# Replacing residues in a nanobody against a Serratia Doc toxin

The target, a death-on-curing (Doc) family toxin from a Serratia type II toxin-antitoxin system, possibly just one domain: MIFLTAEDIAEFNAEIVPHGRQDGSKVEAVANRVLNAYHYENVTDVYRLAALYLIAISHGHIFLDGNKRTAFQSMALFLGINGIALREDAELG

The starting binder, a 115-residue nanobody: QVQLQESGGGLVQAGGSLRLSCAASGSISSSYFYTWYRQAPGKQREWVATMLGTSSKYYASSVEGRFTLSRDNAKNTVYLQMNSLKPEDTAVYYCNLSQGFEDYWGQGTQVTVSS

Computed backbone of the complex, before any changes:
């Protein structure tokens, strides 16, 4: 299981909202929340962990702007690096 | 709307190298990531590598150390340099671009590694 760093999450927001602001300790808390869920709370389902990124980022008011898009991109990245594409229609175009 | 075109596939002997390209055109946002997947006949699609933004790169354990991602922002193109190729790397390689709530796929490029 490959997890996102706080740097990865923050980079998404910086790319989405180039002049956006972020609280580094809140971003770090999200990254640690997912790790703690996996290691200490027995959350081992990849889809539940992906949803945790989505919820924690979108509802956490971590960024001044772009929280929903950052949350979705982070969830999509986590799924992707763990072998799950959100859309399975590449063969159809 | 974004269109992706993979290229650079072909036939190569084991131990050889290929460089795949994924060229994107259309309305590309400032925030996106590229993912390479591969699928061999009769197998499930396998994640290969992901390139995030400006610096972060992730690799599947089966290709780490052999495959390298790079990008050319002026051309909106990501590259997958594949070295030390093995017969088990034989597959159709697909590029995926994810931006915002959107997900785009190329048609794939065949890589065949002969022993």
């Amino acid at each position: 299981m490959i997890f996102l760093t706080a740097e990865d999450i923050a980079e998404f927001n910086a790319e989405i909202v180039p002049h956006g602001r972020q609280d580094g300790s809140k971003v770090e808390a999200v990254a640690n929340r997912v790790l703690n869920a996996y290691h200490y709370e027995n959350v081992t389902d990849v889809y539940r962990l992906a949803a945790l990124y989505l919820i924690a980022i979108s509802h956490g008011h971590i960024f001044l702007d772009g929280n929903k898009r950052t949350a979705f991109q982070s969830m999509a990245l986590f799924l992707g690096i763990n072998g799950i594409a959100l859309r399975e229609d590449a063969e159809l175009g | 709307q974004v269109q992706l075109q993979e290229s650079g596939g072909g036939l190569v002997q084991a131990g050889g190298s290929l460089r795949l390209s994924c060229a994107a055109s259309g309305s590309i946002s400032s925030s996106y990531f590229y993912t390479w997947y591969r699928q061999a006949p009769g197998k499930q699609r396998e994640w290969v590598a992901t390139m995030l933004g400006t610096s972060s790169k992730y690799y599947a354990s089966s290709v780490e150390g052999r495959f390298t991602l790079s990008r050319d922002n002026a051309k909106n193109t990501v590259y997958l340099q594949m070295n030390s190729l093995k017969p088990e790397d034989t597959a159709v390689y697909y590029c995926n671009l994810s931006q915002g709530f959107e997900d785009y796929w190329g048609q794939g490029t065949q890589v065949t590694v002969s022993s």

The site combines a largely acidic helix (D8, E11, E15), a hydrophobic patch (I2, F12, A76, L77, I81), helical residues R69, F72 and Q73, and a loop running through E88. Numbering is sequential along each chain, with no antibody scheme.

Every structure and binding effect here is computed, not observed. Each step starts from the best design so far and is compared with it.

## Step 1: S55→I, S56→G, Y58→F, Q99→S

In CDR2, S56 and Y58 hydrogen-bond to target D8, and Y58 also rests against I2 and I81. S55 grazes target E11, and CDR3's Q99 grazes Q73.

The set is predicted to be severely damaging, leaving no reliable binding pose. Removing both hydroxyls that engage D8 is one possible cause.

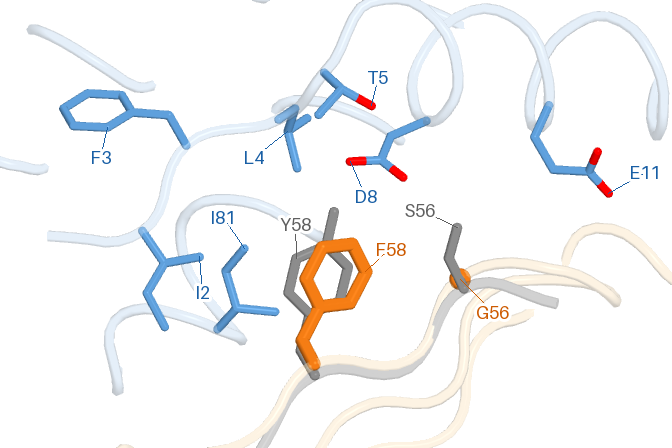
Y58→F and S56→G near target D8, I2 and I81, with old side chains gray, new ones orange and target residues blue. These views use one predicted model apiece and draw its polar contacts as dashes; the text follows the consensus of the predictions, so the two can differ.

## Step 2: S31→Q, F33→N, Q99→R, G100→S

In CDR1, S31 lies against target E15 and I16, and F33 against F12, A76 and L77. Q99 brushes target Q73, which hydrogen-bonds to G100's backbone.

By the model, this variant is far less likely to bind and cannot be placed with confidence. Polar asparagine probably suits F33's hydrophobic surroundings poorly, though no replacement is isolated.

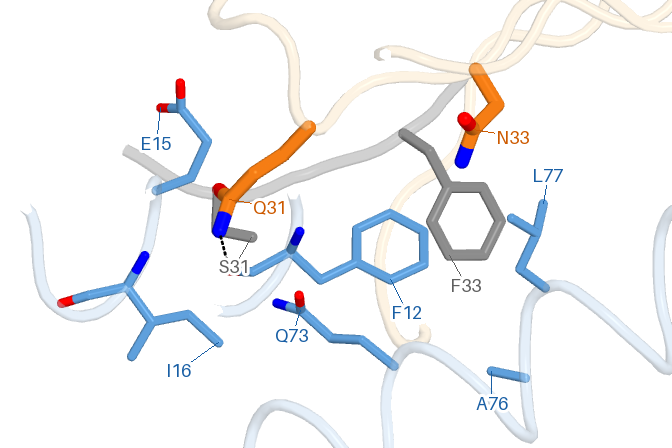
F33→N and S31→Q with target F12, E15, I16, A76 and L77.

## Step 3: D103→G

CDR3's D103 sits against target R87.

Glycine is predicted to be advantageous and is carried forward. It only skims target E88, so new contacts don't explain the gain. Removing a negative charge near that glutamate may help.

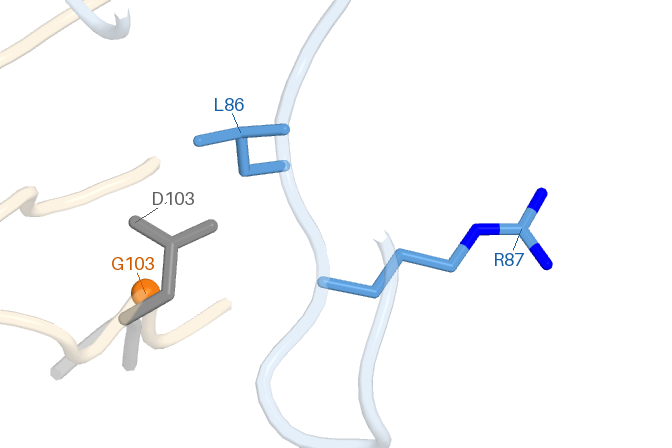
D103→G beside target L86 and R87.

## Step 4: L52→M, F101→H

CDR2's L52 nestles against target D8, F12 and L77, while CDR3's F101 leans on R69 and F72.

The pair is predicted to be tolerated, without gain, and is not kept. M52 retains leucine's partners and adds E11, while H101 holds F72 but loses R69. Similar size and shape may explain the small effect.

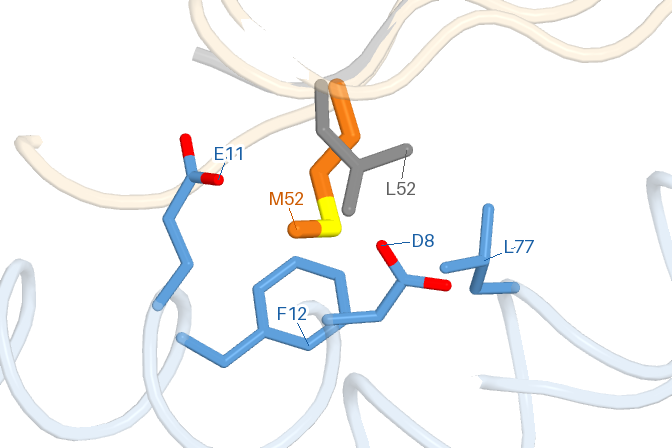
L52→M among target D8, E11, F12 and L77.

## Step 5: N96→K, S98→N

Both CDR3 contacts are faint: N96 with target L86, S98 with Q73 and A76.

The model makes this design more likely to bind, and both replacements stay. K96 forms a salt bridge with target E88 and hydrogen-bonds to L86's backbone, while N98 hydrogen-bonds to E88. Supplying donors to this acidic loop plausibly helps.

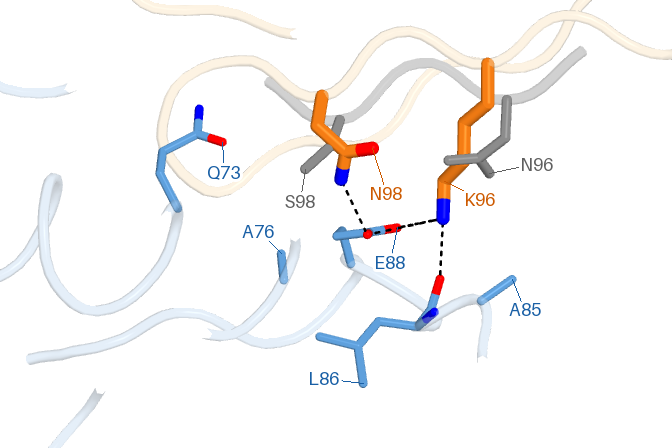
N96→K and S98→N with target Q73, L86 and E88.

## Step 6: Y32→S, G53→Y, T54→R, E102→T

T54 hydrogen-bonds to target E11 through backbone and side chain. The others make glancing contacts: Y32 with target F12 and Q73, G53 with E11, and E102 with E88.

Together they are predicted to be advantageous, and all are kept. Y53 and R54 make backbone hydrogen bonds to E11, binder S29 bonds to E15, and G100 loses its bond to Q73. Adding a positive charge and removing a negative one may suit the acidic surface.

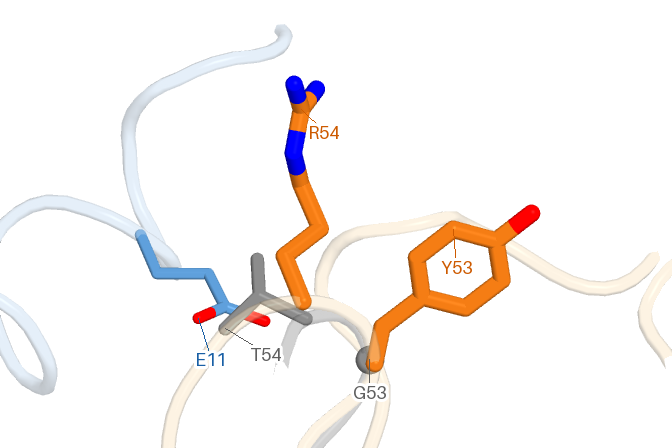
T54→R and G53→Y next to target E11.

## Step 7: S56→G, K96→N, G100→D

S56 bonds to target D8, K96 engages L86 and E88, and G100 hovers near R69, F72 and Q73.

This variant is less likely to bind, by the model, and is dropped. G56 only brushes D8 and E11, and neither N96 nor D100 makes steady contact. Losing polar links at both ends of the site could be responsible.

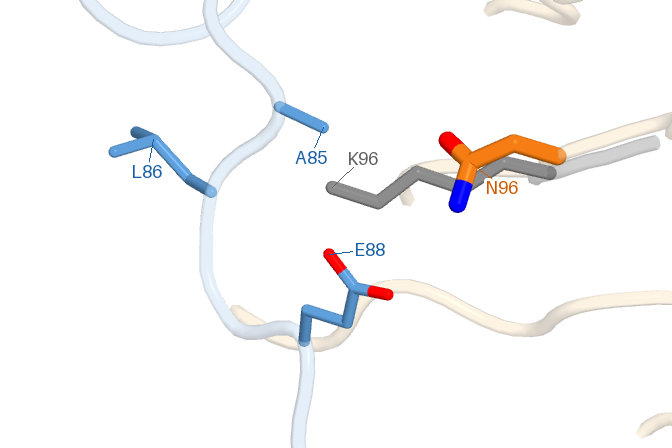
K96→N by target A85, L86 and E88.

## Step 8: Y58→H, F101→G

Y58 covers target I2 and I81 and bonds to D8. F101 now lies along K68, R69 and F72.

The prediction is heavy damage. H58 keeps the D8 bond but leaves both isoleucines, and G101 merely skims F72 and Q73. Less buried surface is the likely cost.

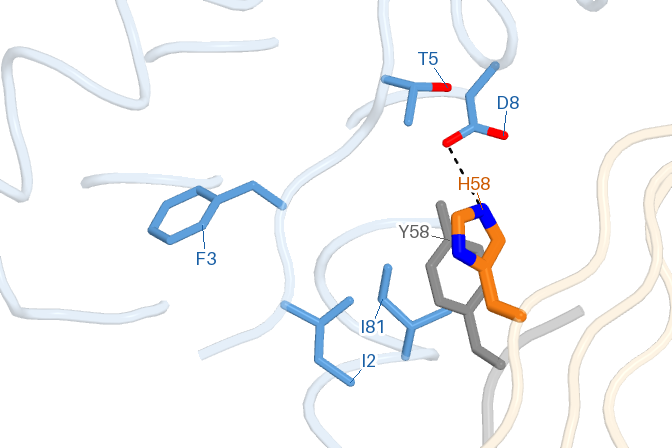
Y58→H with target I2, D8 and I81.

## Step 9: Y34→M, Y58→H, F101→G

The same pair returns with a replacement at CDR1's Y34, which has no steady target contact.

The trio is predicted to be damaging, though less severely. M34 makes no steady contact either, and H58 and G101 again give up packing. A new salt bridge from binder R54 to target E15 may soften the loss, but methionine's role is unclear.

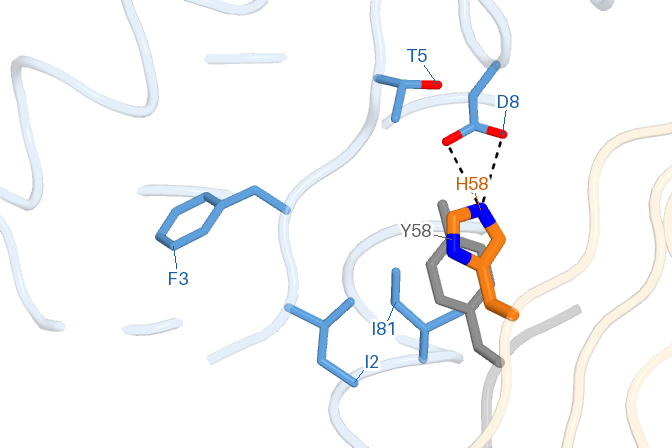
Y58→H near target I2, T5, D8 and I81.

## Step 10: F101→G

Now only the ring against target K68, R69 and F72 is removed.

Binding becomes far less likely, by the model. Glycine keeps just a trace of contact with F72 and Q73, suggesting that this surface needs a side chain to cover it.

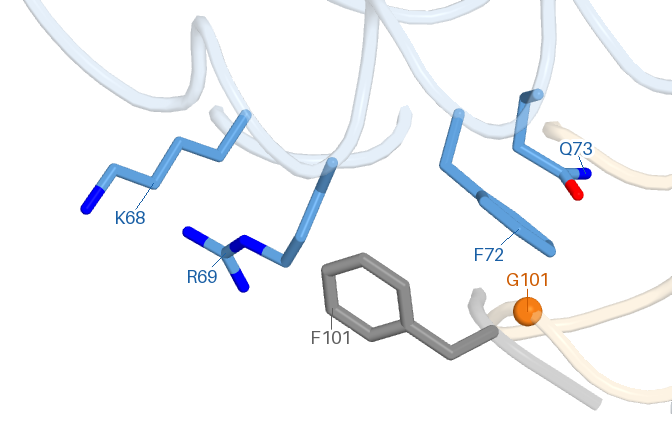
F101→G alongside target K68, R69, F72 and Q73.

## Step 11: Y58→H

The tyrosine touching target I2, I81 and D8 is replaced alone.

This is predicted to be strongly damaging. H58 still bonds to D8 and touches I81, but loses I2. In this background, the larger ring apparently supplies useful packing.

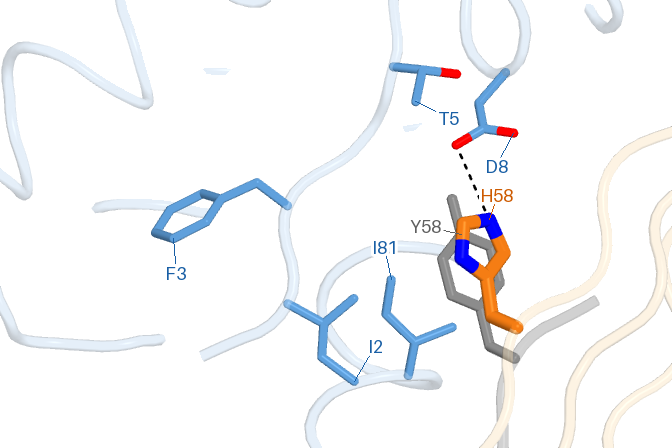
Y58→H shown with target I2, F3, D8 and I81.

## Step 12: S31→R, L52→K, G100→I

S31 touches target F12 and bonds to Q73 through its backbone. L52 contacts D8, E11, F12 and L77, while G100 grazes R69, F72 and Q73.

The model finds the result much less likely to bind. Yet K52 forms a salt bridge with E11, R31 reaches E15 and I16, and I100 meets R69. Burying lysine's charge against F12 and L77 may outweigh these gains, as might placing arginine near R69.

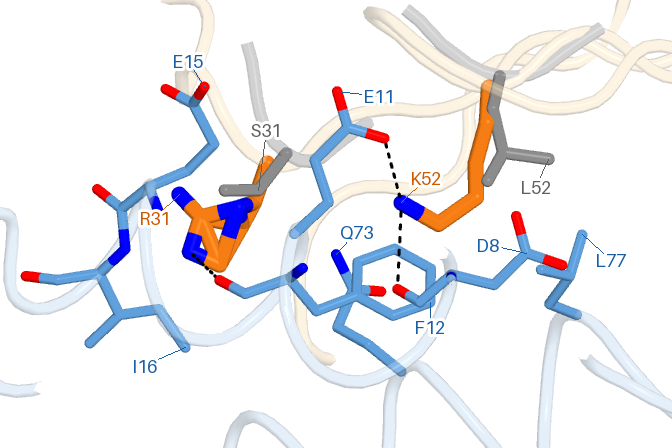
L52→K and S31→R with target E11, F12, E15, I16 and L77.

## Step 13: S55→Y, K96→I, F101→K

S55 has no steady partner, K96 holds target L86 and E88, and F101 spans K68, R69 and F72.

These replacements are predicted to be damaging. Y55 brushes E11, I96 loses the salt bridge, and K101 retains only F72. Lysine may be unwelcome beside the positive K68 and R69.

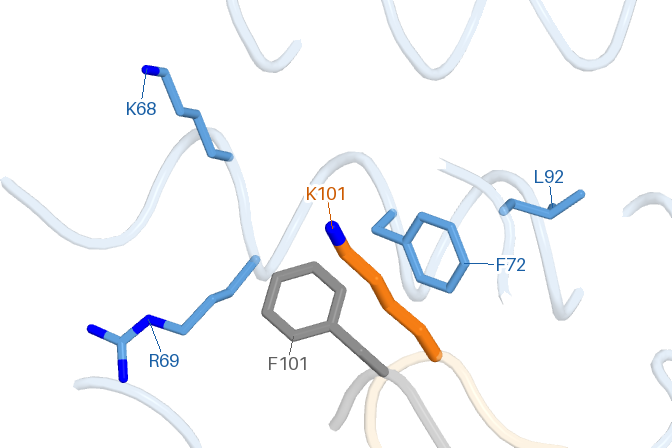
F101→K facing target K68, R69 and F72.

## Step 14: S31→D, Y58→H, K96→N

S31 contacts target F12 and Q73, Y58 contacts I2, I81 and D8, and K96 contacts L86 and E88.

The combination is more likely to bind, by the model, and becomes the best design so far. The pose shifts. D31 forms a salt bridge with target R69, H58 keeps the D8 bond, and N96 just grazes A85. In the framework, R45 pairs with target E88 and Y37 bonds to G80's backbone.

Y58→H was costly alone, and K96→N was part of a losing set. D31's charge pairing may favor a pose that accommodates both, but it is never tested separately.

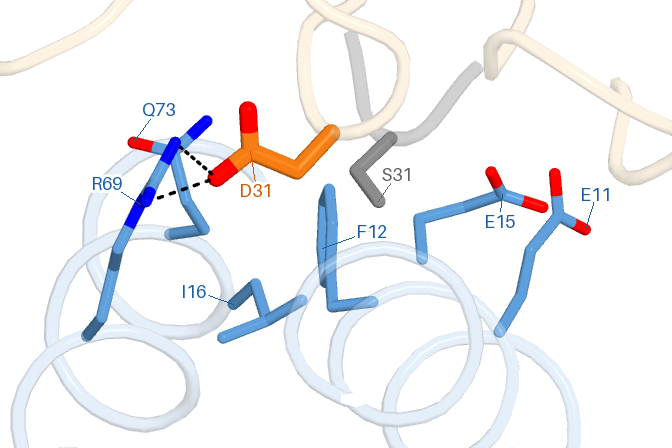
S31→D with target F12, I16, R69 and Q73.

## Step 15: L52→H

L52 still sits among target D8, E11, F12 and L77.

Histidine is predicted to be damaging. It keeps those neighbors and bonds to D8, but the binder's S56 loses its D8 bond and R45 loses E88. A polar ring probably suits this partly hydrophobic spot less well.

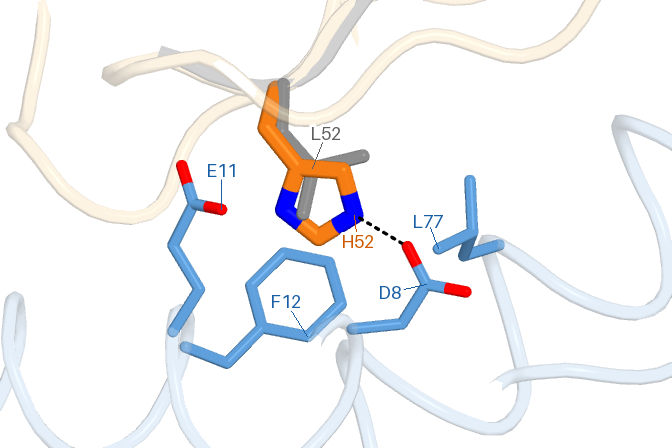
L52→H amid target D8, E11, F12 and L77.

## Step 16: S30→M, D31→Y, S55→Q, S56→T

S30 bonds to target E15, and D31 engages I16, R69 and Q73. S55 and S56 both bond to E11, with S56 also reaching D8.

By the model, binding is far less likely. M30 has no steady contact, Y31 and Q55 make only faint ones, and T56 keeps just an E11 bond. Dismantling so much of the polar network likely explains the drop.

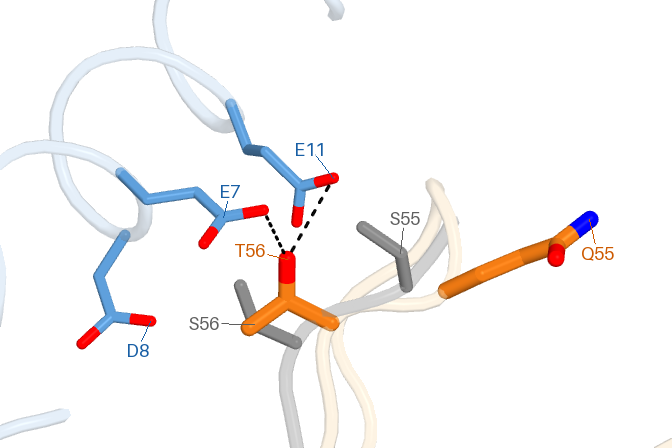
S56→T and S55→Q by target E7, D8 and E11.

## Step 17: S55→T, G100→W

S55 bonds to target E11 through backbone and side chain, while G100 skims F72 and Q73.

The predicted effect is neutral, so neither replacement is adopted. T55 preserves both bonds, presumably because it retains a hydroxyl. W100 rests on R69 with no evident benefit.

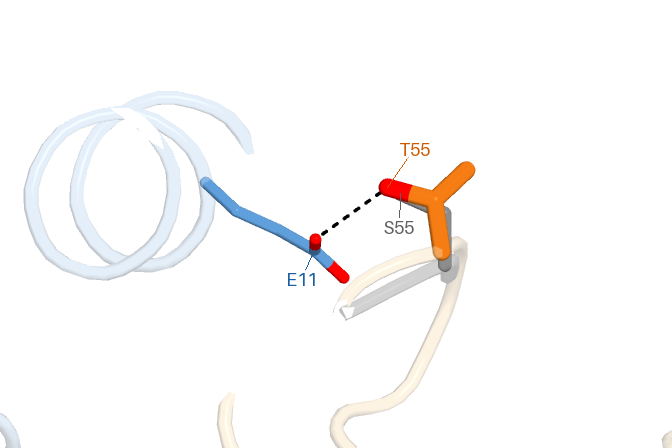
S55→T beside target E11.

## What this target wants

The best design overall comes from step 14: QVQLQESGGGLVQAGGSLRLSCAASGSISSDSFYTWYRQAPGKQREWVATMLYRSSKHYASSVEGRFTLSRDNAKNTVYLQMNSLKPEDTAVYYCNLNQGFTGYWGQGTQVTVSS

It carries S31→D, Y32→S, G53→Y, T54→R, Y58→H, S98→N, E102→T and D103→G. By the model, it is far more likely to bind than the start, with a confidently predicted interface.

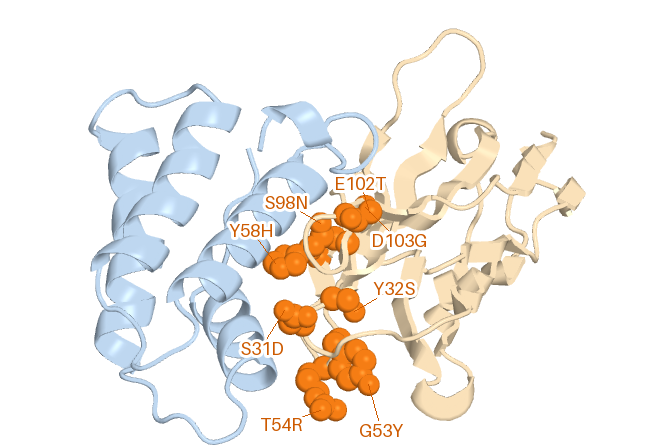
The final complex, target pale blue and binder pale orange, with side chains that differ from the start as orange spheres.

The predictions favor a hydrophobic center, with binder F33 and L52 covering target F12 and L77, and W47 against I2 and I81. At position 52, methionine appears tolerated, whereas histidine and lysine occur only in poorer designs. Position 101 favors a ring against target F72, and glycine there is costly.

Around that center, the favored design offers donors to the target's acidic helix: small hydroxyl side chains at 30, 55 and 56, and arginine at 54. It also pairs D31 with target R69 and R45 with target E88. The predictions lean against acidic residues at 103 and, less certainly, 102, and against positive charge near target R69.

Position 58 bonds to target D8 as either tyrosine or histidine, but histidine is favored only in the shifted pose with D31 and N96. Avoid carrying such a replacement into another background without checking it again.